Client: Which surface of the target does the binder cover?

Consultant: The target is a HTH LytTR-type domain-containing protein from Flavobacteriaceae; LytTR domains are best known for binding DNA. The binder, a nanobody, lies across neighboring strands that include the target's Glu33, Ser34, Gln48 and the run from Met62 to Phe67, and it reaches a loop at Thr112, Asp113 and Glu114. Every structure and every effect on binding discussed here is computed; nothing is measured.

Client: Here are the starting sequences, each numbered sequentially along its own chain, not by an antibody scheme.

Target: MRSKYGLIEVPISTKEQPKKMKSITIVGNNKSESLTIFESDFIFARAQQNYVDVYFNTETGMQQETFRSTLSNIMKQLPKAWQVHRSYLVNLDYLQTVEGNARKRFIRISLTDETIPISQVYYKALTKRLSNSSQELQN

Starting binder: QVQLQESGGGLVQPGGSLRLSCAASGDISGLNIMGWYRQSPGKQRELVATISSSGSTYHVYSVKGRFTISRENAKNAWYLQMNSLKPEDTGVYYCHAKKRFSLPSWGQGTQVTVSS

Structure prediction before any mutation:
Amino acid sequence: MRSKYGLIEVPISTKEQPKKMKSITIVGNNKSESLTIFESDFIFARAQQNYVDVYFNTETGMQQETFRSTLSNIMKQLPKAWQVHRSYLVNLDYLQTVEGNARKRFIRISLTDETIPISQVYYKALTKRLSNSSQELQN
Amino acid sequence: QVQLQESGGGLVQPGGSLRLSCAASGDISGLNIMGWYRQSPGKQRELVATISSSGSTYHVYSVKGRFTISRENAKNAWYLQMNSLKPEDTGVYYCHAKKRFSLPSWGQGTQVTVSS
């Protein structure tokens, strides 16, 4: 989700690093294989057999790293991850739309036209989560 | 150490097609993700498409349906078929490859110009 506010000048910090960005380190089954990113740069993840592809934003665009791991193990390490399908995690900050009908729903996210399926099991929880996010943003 | 060589760029009219090729040599064992990025003047380099060692593909929205990435395992090469080209596709196209948990390797780039 991309927010746009009125013409409010962002405070300039001449001495400080951006304080709102928190780094996380994601590891797979082999702890020597790790990826360090900002929490906000996580976009989505996809499980494929014994691997999890993690997609994340960089200055040059979206990139991918592939972990030997489970979706559950990866999800525990990603504060922004929300499970929408048995094989997919999404950072809802990148959500553009939820589309489809009662039989087949999917998500479009920013930075790509990737469509991510939503399982029926996860749909109710997703809509509740989105309603809570709208309330938090209004407060 | 992986070395990448692009070919196939050039000048084409809007609506035309080009096919880019990337050949990999050197220490190519274990390549996991192969792909294409592009950089337009005054902009950051951006992802266009990737193909994994398992054959899974990914295309960014702006090129989906027009561009197709493919791989030829026997030649350690991958290709970007670019159809229905638009002036906004103009830029330097770089092939890209990485192994799991390694820094990526880049080609030197090939110019694609879409102009009437």
């Amino acid at each position: 989700m991309r927010s746009k506010y009125g013409l409010i000048e962002v405070p300039i910090s001449t001495k400080e690093q951006p304080k709102k960005m928190k780094s996380i380190t994601i590891v797979g089954n082999n702890k020597s294989e790790s990826l360090t990113i900002f929490e906000s740069d996580f976009i989505f993840a996809r499980a494929q057999q014994n691997y999890v592809d993690v997609y994340f934003n960089t200055e040059t665009g979206m990139q991918q790293e592939t972990f030997r791991s489970t979706l559950s193990n990866i999800m525990k390490q990603l504060p922004k991850a929300w499970q929408v399908h048995r094989s997919y995690l999404v950072n809802l900050d990148y959500l553009q739309t939820v589309e489809g009908n009662a039989r087949k729903r999917f998500i479009r996210i920013s930075l790509t036209d990737e469509t991510i399926p939503i399982s029926q099991v996860y749909y109710k929880a997703l809509t509740k989560r989105l309603s809570n996010s709208s309330q938090e943003l209004q407060n | 150490q992986v070395q990448l060589q692009e070919s196939g760029g050039g000048l084409v009219q809007p609506g035309g097609s080009l096919r880019l090729s990337c050949a990999a040599s050197g220490d190519i064992s274990g390549l996991n993700i192969m792909g294409w990025y592009r950089q337009s003047p005054g902009k950051q380099r951006e992802l266009v498409a990737t193909i994994s060692s398992s054959g899974s593909t990914y295309h960014v929205y702006s090129v989906k349906g027009r561009f197709t990435i493919s791989r030829e395992n026997a030649k350690n090469a991958w290709y970007l078929q670019m159809n229905s080209l638009k002036p906004e596709d103009t830029g330097v196209y770089y092939c890209h490859a990485k192994k799991r948990f390694s820094l990526p390797s880049w080609g030197q780039g090939t110019q694609v110009t879409v102009s009437s």

Client: What holds the starting design in place?

Consultant: In the model, the binder's CDR3 does much of the work. Phe101 packs against the target's Glu33, Ser34, Glu65, Thr66 and Phe67, while Lys98 and Arg100 form salt bridges with Glu65 and Glu33. CDR1 adds Asn32 and Ile33, which meet Thr66 and Gln64. CDR2 and the framework cover Met62 and the loop, largely through tyrosines.

Client: The first round changes CDR3 with Phe101Glu. Is the variant a stronger or weaker binder than the working design?

Consultant: A much weaker one, by prediction. Phe101 fills a broad patch of the target from Glu33 to Phe67, and its backbone hydrogen-bonds to Glu65. With Glu101 the model finds no placement it can trust, so there are no new contacts to compare. A likely reason is charge: the new acid sits near the target's Glu33 and Glu65. The working design keeps Phe101.

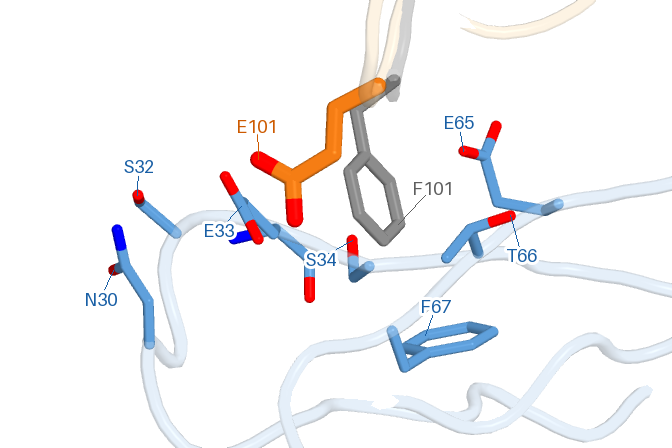
Close-up of Phe101Glu laid onto the earlier design's pose, with the old side chain gray, the new one orange and the target's residues, including Glu33, Glu65 and Phe67, blue. The close-ups each come from a single predicted structure, whose polar contacts are dashed; some don't hold up in repeat predictions, and the text doesn't count them.

Client: The next round pairs Asn32Tyr in CDR1 with Phe101His in CDR3. Beneficial, detrimental or neutral?

Consultant: Detrimental, and strongly so in the predictions. Asn32 starts with a hydrogen bond to the target's Thr66, and Phe101 with its wide packing. Neither replacement gets a reliable position. Histidine is aromatic but more polar than phenylalanine, which may suit this patch less well. The edits arrive together, so Tyr32's share is unknown. Both are dropped.

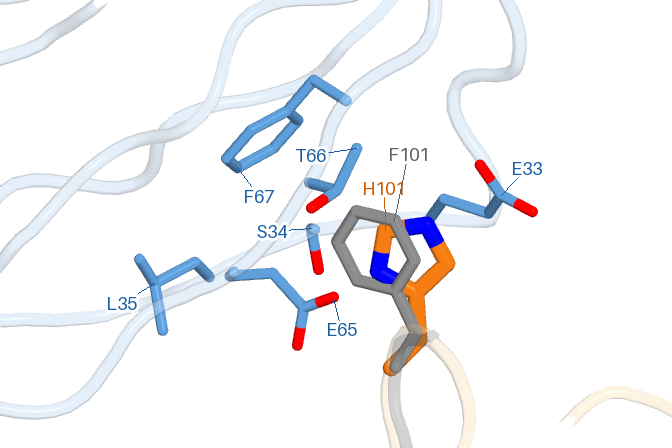
Close-up of Phe101His laid onto the earlier design's pose, beside the target's Glu33, Glu65, Thr66 and Phe67.

Client: Now CDR2, with Ser54Arg. Does it raise, lower or preserve binding?

Consultant: It is predicted to raise it. Ser54 only grazes the target's Gln48. Arg54 packs against Gln48, hydrogen-bonds to it and forms a salt bridge with Asp53. The inference is simple: a long, positively charged side chain can reach an acid that serine leaves unused. Arg54 joins the working design.

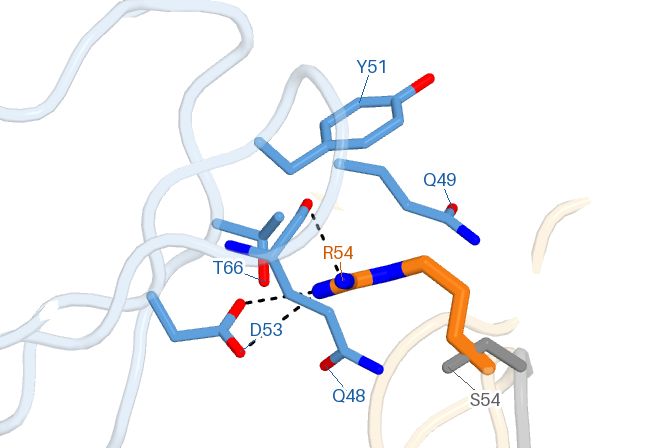
Close-up of Ser54Arg, with the target's Gln48, Tyr51 and Asp53 nearby.

Client: Back to CDR3 with Phe101Leu. How does this substitution alter the interaction?

Consultant: The modelled interaction is greatly diminished. Phe101 still has its packing from Glu33 to Phe67 in the working design, and the leucine variant yields no dependable pose. Leucine is also hydrophobic, so greasiness alone doesn't seem to be enough; the smaller, non-aromatic side chain probably fills the patch less well. Phe101 stays.

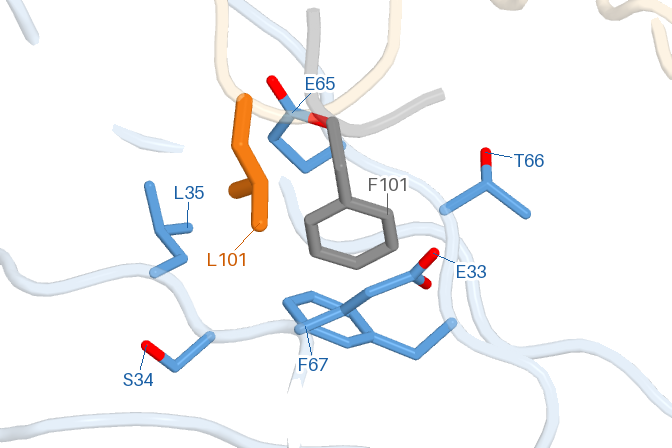
Close-up of Phe101Leu, with the target's Glu33, Ser34, Glu65 and Phe67.

Client: This round combines Arg54Lys in CDR2 with Phe101Tyr in CDR3. A stronger binder than the working design, or a weaker one?

Consultant: Much weaker, the model predicts. Arg54 brings its contacts with the target's Gln48 and Asp53, and Phe101 its packing around Glu65 and Phe67. The variant's interface can't be placed with confidence. Tyrosine keeps the ring but adds a polar hydroxyl, which may be unwelcome there. Lysine keeps the positive charge at 54, yet its own effect can't be separated out. The working design is unchanged.

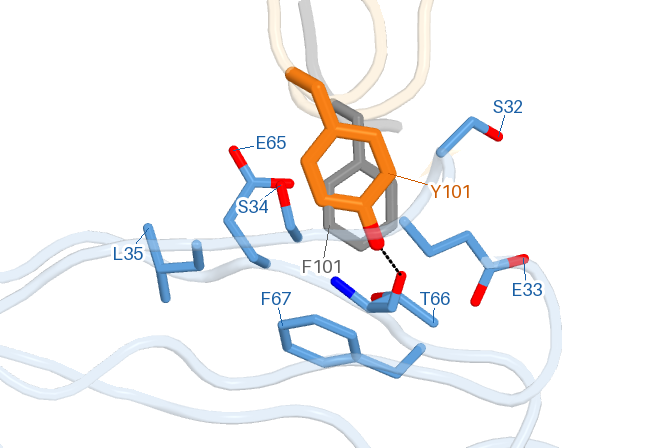
Close-up of Phe101Tyr, with the target's Glu33, Ser34, Glu65 and Phe67.

Client: Arg54Lys appears again, this time with Phe101Asp. Which label fits: beneficial, detrimental or neutral?

Consultant: Detrimental again, by a large predicted margin. The same Arg54 and Phe101 contacts are at stake, and once more the model offers no believable arrangement to replace them. Aspartate is small and negatively charged, a doubtful neighbor for the target's Glu33 and Glu65. Lys54 is present too, so the blame can't be assigned to one edit. Neither is kept.

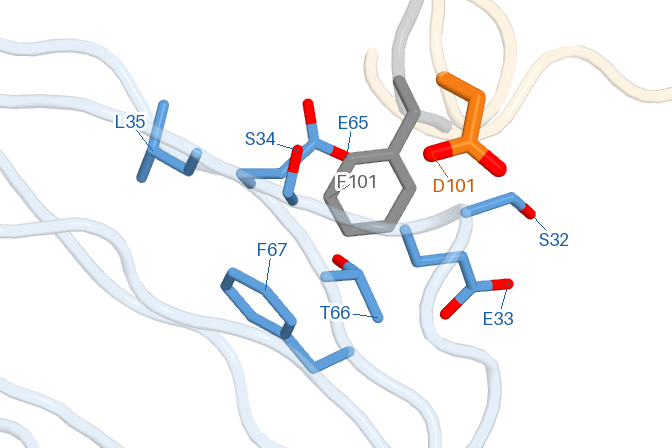
Close-up of Phe101Asp laid onto the earlier design's pose, near the target's Glu33, Glu65 and Phe67.

Client: Next come Arg54Ile in CDR2 and Arg100Asp in CDR3. Do they raise, lower or preserve binding?

Consultant: Together they are predicted to lower it sharply. Arg54 pairs with the target's Asp53. Arg100 pairs with Glu33, packs on Thr66 and hydrogen-bonds to that residue's backbone. No trustworthy pose emerges for the variant. Both edits remove a positive charge that faces an acid, and Asp100 puts a negative one in its place, which plausibly hurts. Which edit matters more stays open, and both arginines remain.

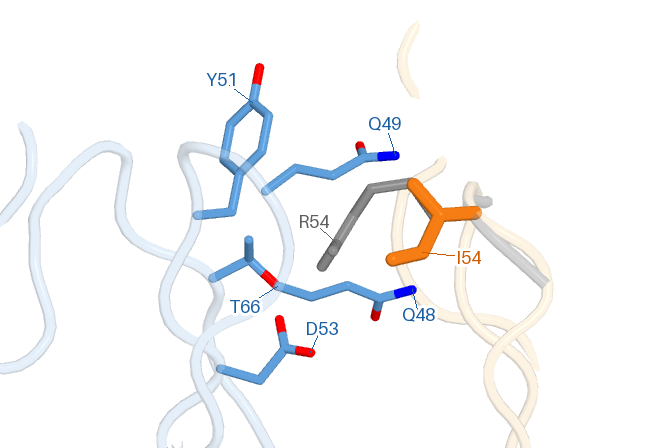
Close-up of Arg54Ile laid onto the earlier design's pose, with the target's Gln48 and Asp53.

Client: Tyr58Asn, also in CDR2. What does it do to the interaction?

Consultant: The interaction is greatly enhanced, according to the model. Tyr58 packs on the target's Phe44, Tyr55, Met62 and Glu114. Asn58 keeps the packing on Met62 and Glu114 and hydrogen-bonds to Tyr55, Thr112 and Glu114. Next to it, the binder's His59 gains packing and a hydrogen bond with Asp113. A compact polar side chain probably suits this polar loop better than a bulky ring. Asn58 is carried forward.

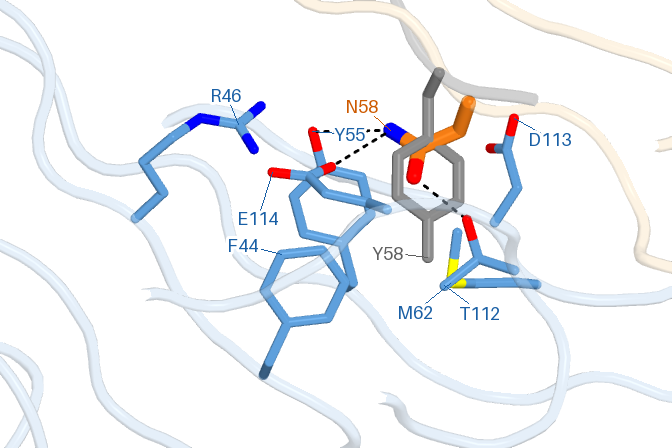
Close-up of Tyr58Asn, with the target's Tyr55, Met62, Thr112 and Glu114.

Client: Phe101Gly returns to CDR3. Is the result a stronger or weaker binder?

Consultant: Far weaker, as predicted. Phe101 still covers the target's Glu33, Ser34, Glu65, Thr66 and Phe67, and the glycine variant leaves the model without a firm answer on how the binder sits. Glycine has no side chain to fill that patch, which is probably reason enough. The working design keeps its phenylalanine.

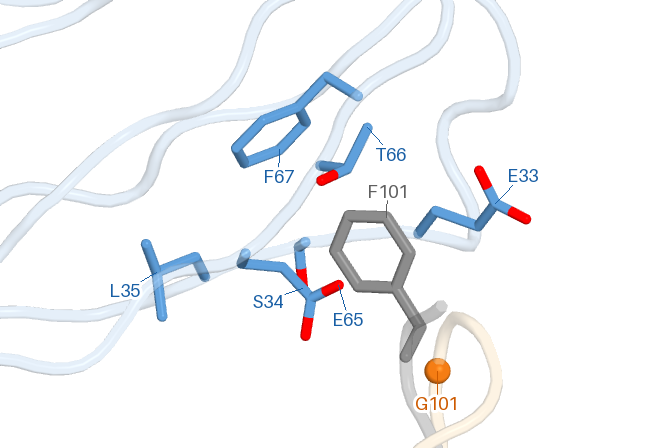
Close-up of Phe101Gly laid onto the earlier design's pose, with the target's Glu33, Glu65, Thr66 and Phe67.

Client: In CDR1, the edit is Ile33Arg. Beneficial, detrimental or neutral?

Consultant: Detrimental, the predictions say, though not drastically. Ile33 packs on the target's Gln64. Arg33 packs on Gln63 and Gln64 and hydrogen-bonds to Gln63 and to the backbone of Met62, and the binder's Tyr37 gains a bond to Gln63. The one listed loss is Asn58's packing on Glu114. The contacts don't really explain the result: more of them doesn't mean stronger predicted binding. Ile33 stays.

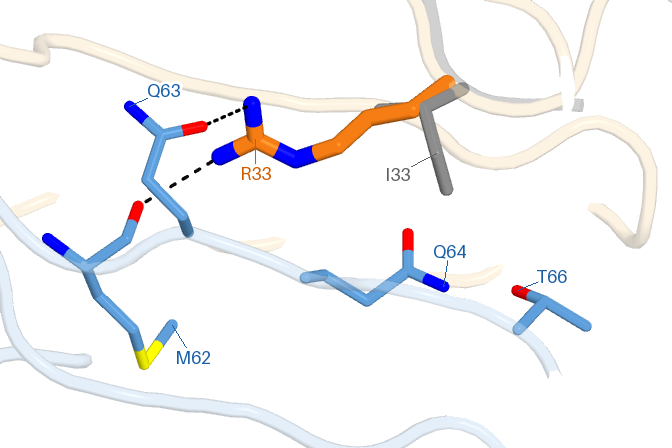
Close-up of Ile33Arg, with the target's Met62, Gln63 and Gln64.

Client: Ser56Gly in CDR2: does it raise, lower or preserve binding?

Consultant: It lowers it, in the model's estimate. Ser56 now hydrogen-bonds to the target's Arg46, whereas Gly56 hardly makes contact there. Having no side chain, glycine can't replace that bond, which likely accounts for the loss. The working design keeps Ser56.

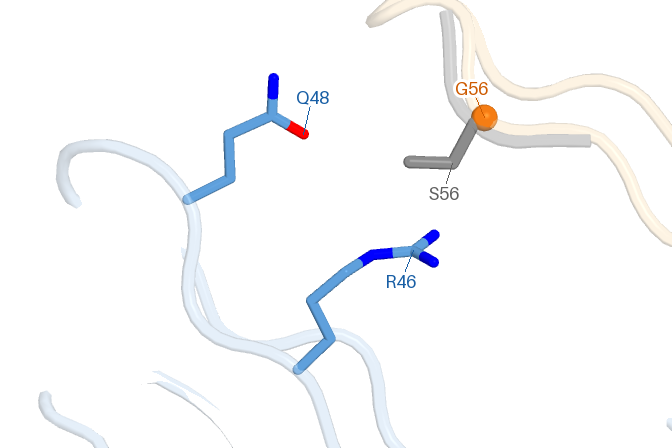
Close-up of Ser56Gly, with the target's Arg46 and Gln48.

Client: Arg54Pro in CDR2 comes with Arg100Leu in CDR3. How is the interaction altered?

Consultant: It is predicted to be severely diminished. Arg54 packs on the target's Gln48 and pairs with Asp53. Arg100 pairs with Glu33, packs on Tyr51 and Thr66, and bonds to Thr66's backbone. The variant can't be positioned with any certainty. Neither proline nor leucine carries a charge to offer those acids, a probable handicap, but the pair can't be untangled. Both arginines are retained.

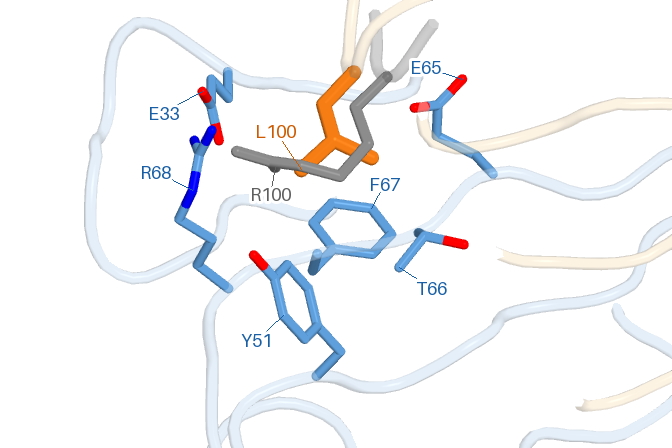
Close-up of Arg100Leu, with the target's Glu33, Tyr51 and Thr66.

Client: Thr50Trp, in CDR2. Stronger than the working design, or weaker?

Consultant: Weaker, by prediction. Thr50 hardly meets the target's Gln64, while Trp50 packs on Tyr55, Met62, Gln63 and Gln64 and hydrogen-bonds to Met62's backbone. Tyr37 and Arg54 also gain bonds, to Gln63 and Thr66. In exchange, the binder's Leu47 loses its packing on Met62, and Asn58 its hydrogen bonds to Thr112 and Glu114. The large ring may be disturbing good neighbors. Thr50 remains.

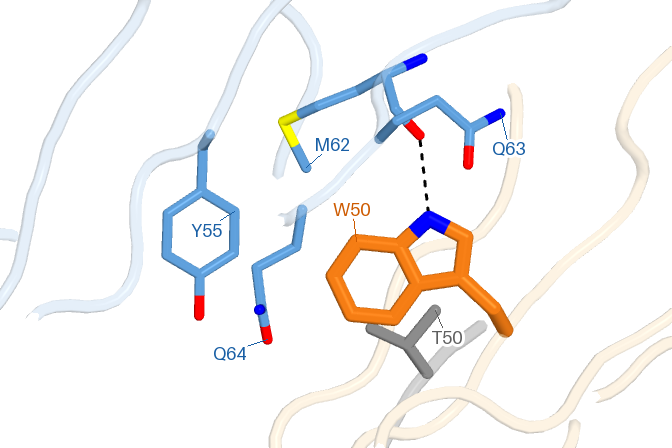
Close-up of Thr50Trp, with the target's Tyr55, Met62, Gln63 and Gln64.

Client: Another CDR2 edit, Ser52Leu. Which label does it earn?

Consultant: Neutral: predicted binding is about the same. Ser52 has no lasting contact with the target, and Leu52 packs on Asp53. A greasy side chain probably gains little from touching a charged one. The edit isn't carried forward, so Ser52 stays.

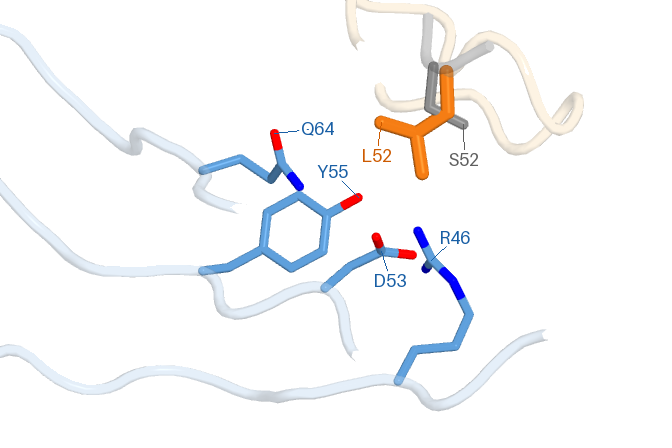
Close-up of Ser52Leu, with the target's Asp53, Tyr55 and Gln64.

Client: Ser52Leu is tried again, now with Ser56Phe. Is binding raised, lowered or preserved?

Consultant: Raised, the model predicts. Leu52 packs on the target's Asp53 and Gln64. Phe56 gives up Ser56's hydrogen bond to Arg46 but packs on both Arg46 and Gln48. The binder's Tyr61 gains packing on Thr112, while Asn58 loses its packing on Glu114. Since Ser52Leu alone is neutral, the gain points to Phe56 or to the pair acting together; a broad ring can cover more than serine. Both edits enter the working design.

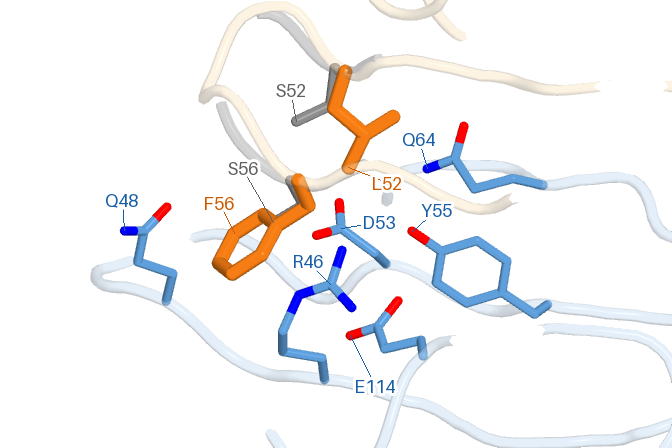
Close-up of Ser52Leu and Ser56Phe, with the target's Arg46, Gln48, Asp53 and Gln64.

Client: Phe56Leu in CDR2 is combined with Arg100Trp in CDR3. What happens to the interaction?

Consultant: It is much diminished in the predictions, and the binder shifts on the target. Leu56 just brushes Gln48, where Phe56 packs on Arg46 and Gln48. Trp100 packs on Gln64, Glu65 and Thr66 but loses Arg100's salt bridge with Glu33, a plausible cost even though Arg100 also sits near the like-charged Arg68. Some contacts appear elsewhere, while Asn32 loses its bond to Thr66 and Leu52 its packing on Asp53. The edits aren't separated, and neither is kept.

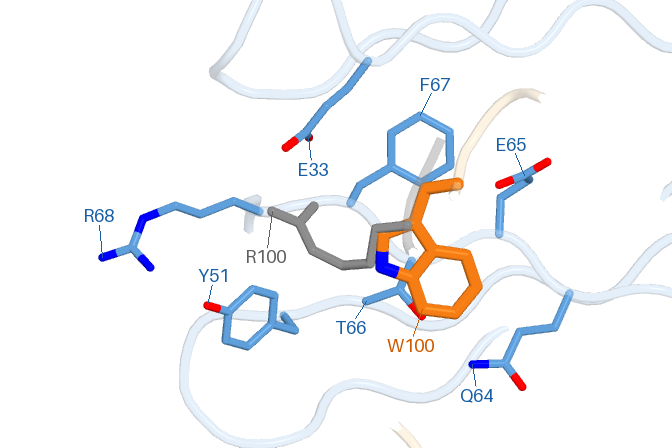
Close-up of Arg100Trp, with the target's Glu33, Gln64, Glu65 and Arg68.

Client: Which design finishes best?

Consultant: The one carrying Ser52Leu, Ser54Arg, Ser56Phe and Tyr58Asn. It is predicted to bind far more strongly than the start, and its modelled interface is confident.

Final binder: QVQLQESGGGLVQPGGSLRLSCAASGDISGLNIMGWYRQSPGKQRELVATILSRGFTNHVYSVKGRFTISRENAKNAWYLQMNSLKPEDTGVYYCHAKKRFSLPSWGQGTQVTVSS

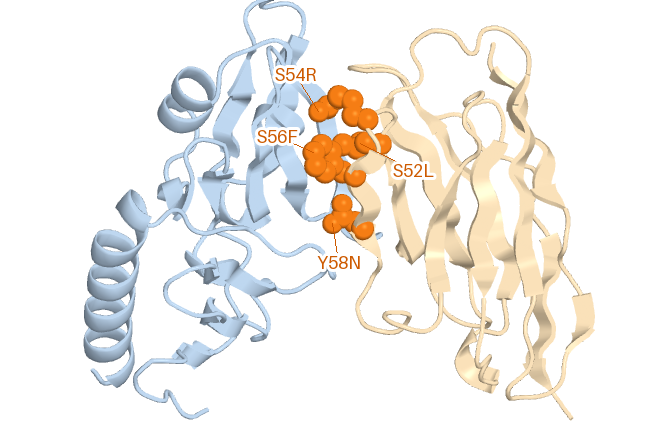
The whole final complex, with the target pale blue, the binder pale orange and the side chains that differ from the start shown as orange spheres.

Client: So what does this target want from a binder?

Consultant: The predictions favor phenylalanine at 101, against the patch from Glu33 to Phe67. Glutamate, leucine and glycine each fail there alone; histidine, tyrosine and aspartate fail in company. At 100, arginine facing Glu33 looks important, but its three replacements all came with other edits. At 54, arginine clearly beats serine by reaching Asp53 and Gln48, while lysine, isoleucine and proline were never tested alone.

Near the loop at Thr112 to Glu114, position 58 favors a compact, polar asparagine over tyrosine. At 56, a side chain that engages Arg46 helps: glycine is worse than serine, and phenylalanine does well alongside Leu52. Ile33 and Thr50 are best left alone, since larger replacements add contacts yet lower predicted binding.

What to avoid is negative charge near Glu33 and Glu65, an emptied patch at 101, and bulk that costs neighbors their contacts. Whether any of these designs really binds is still unknown.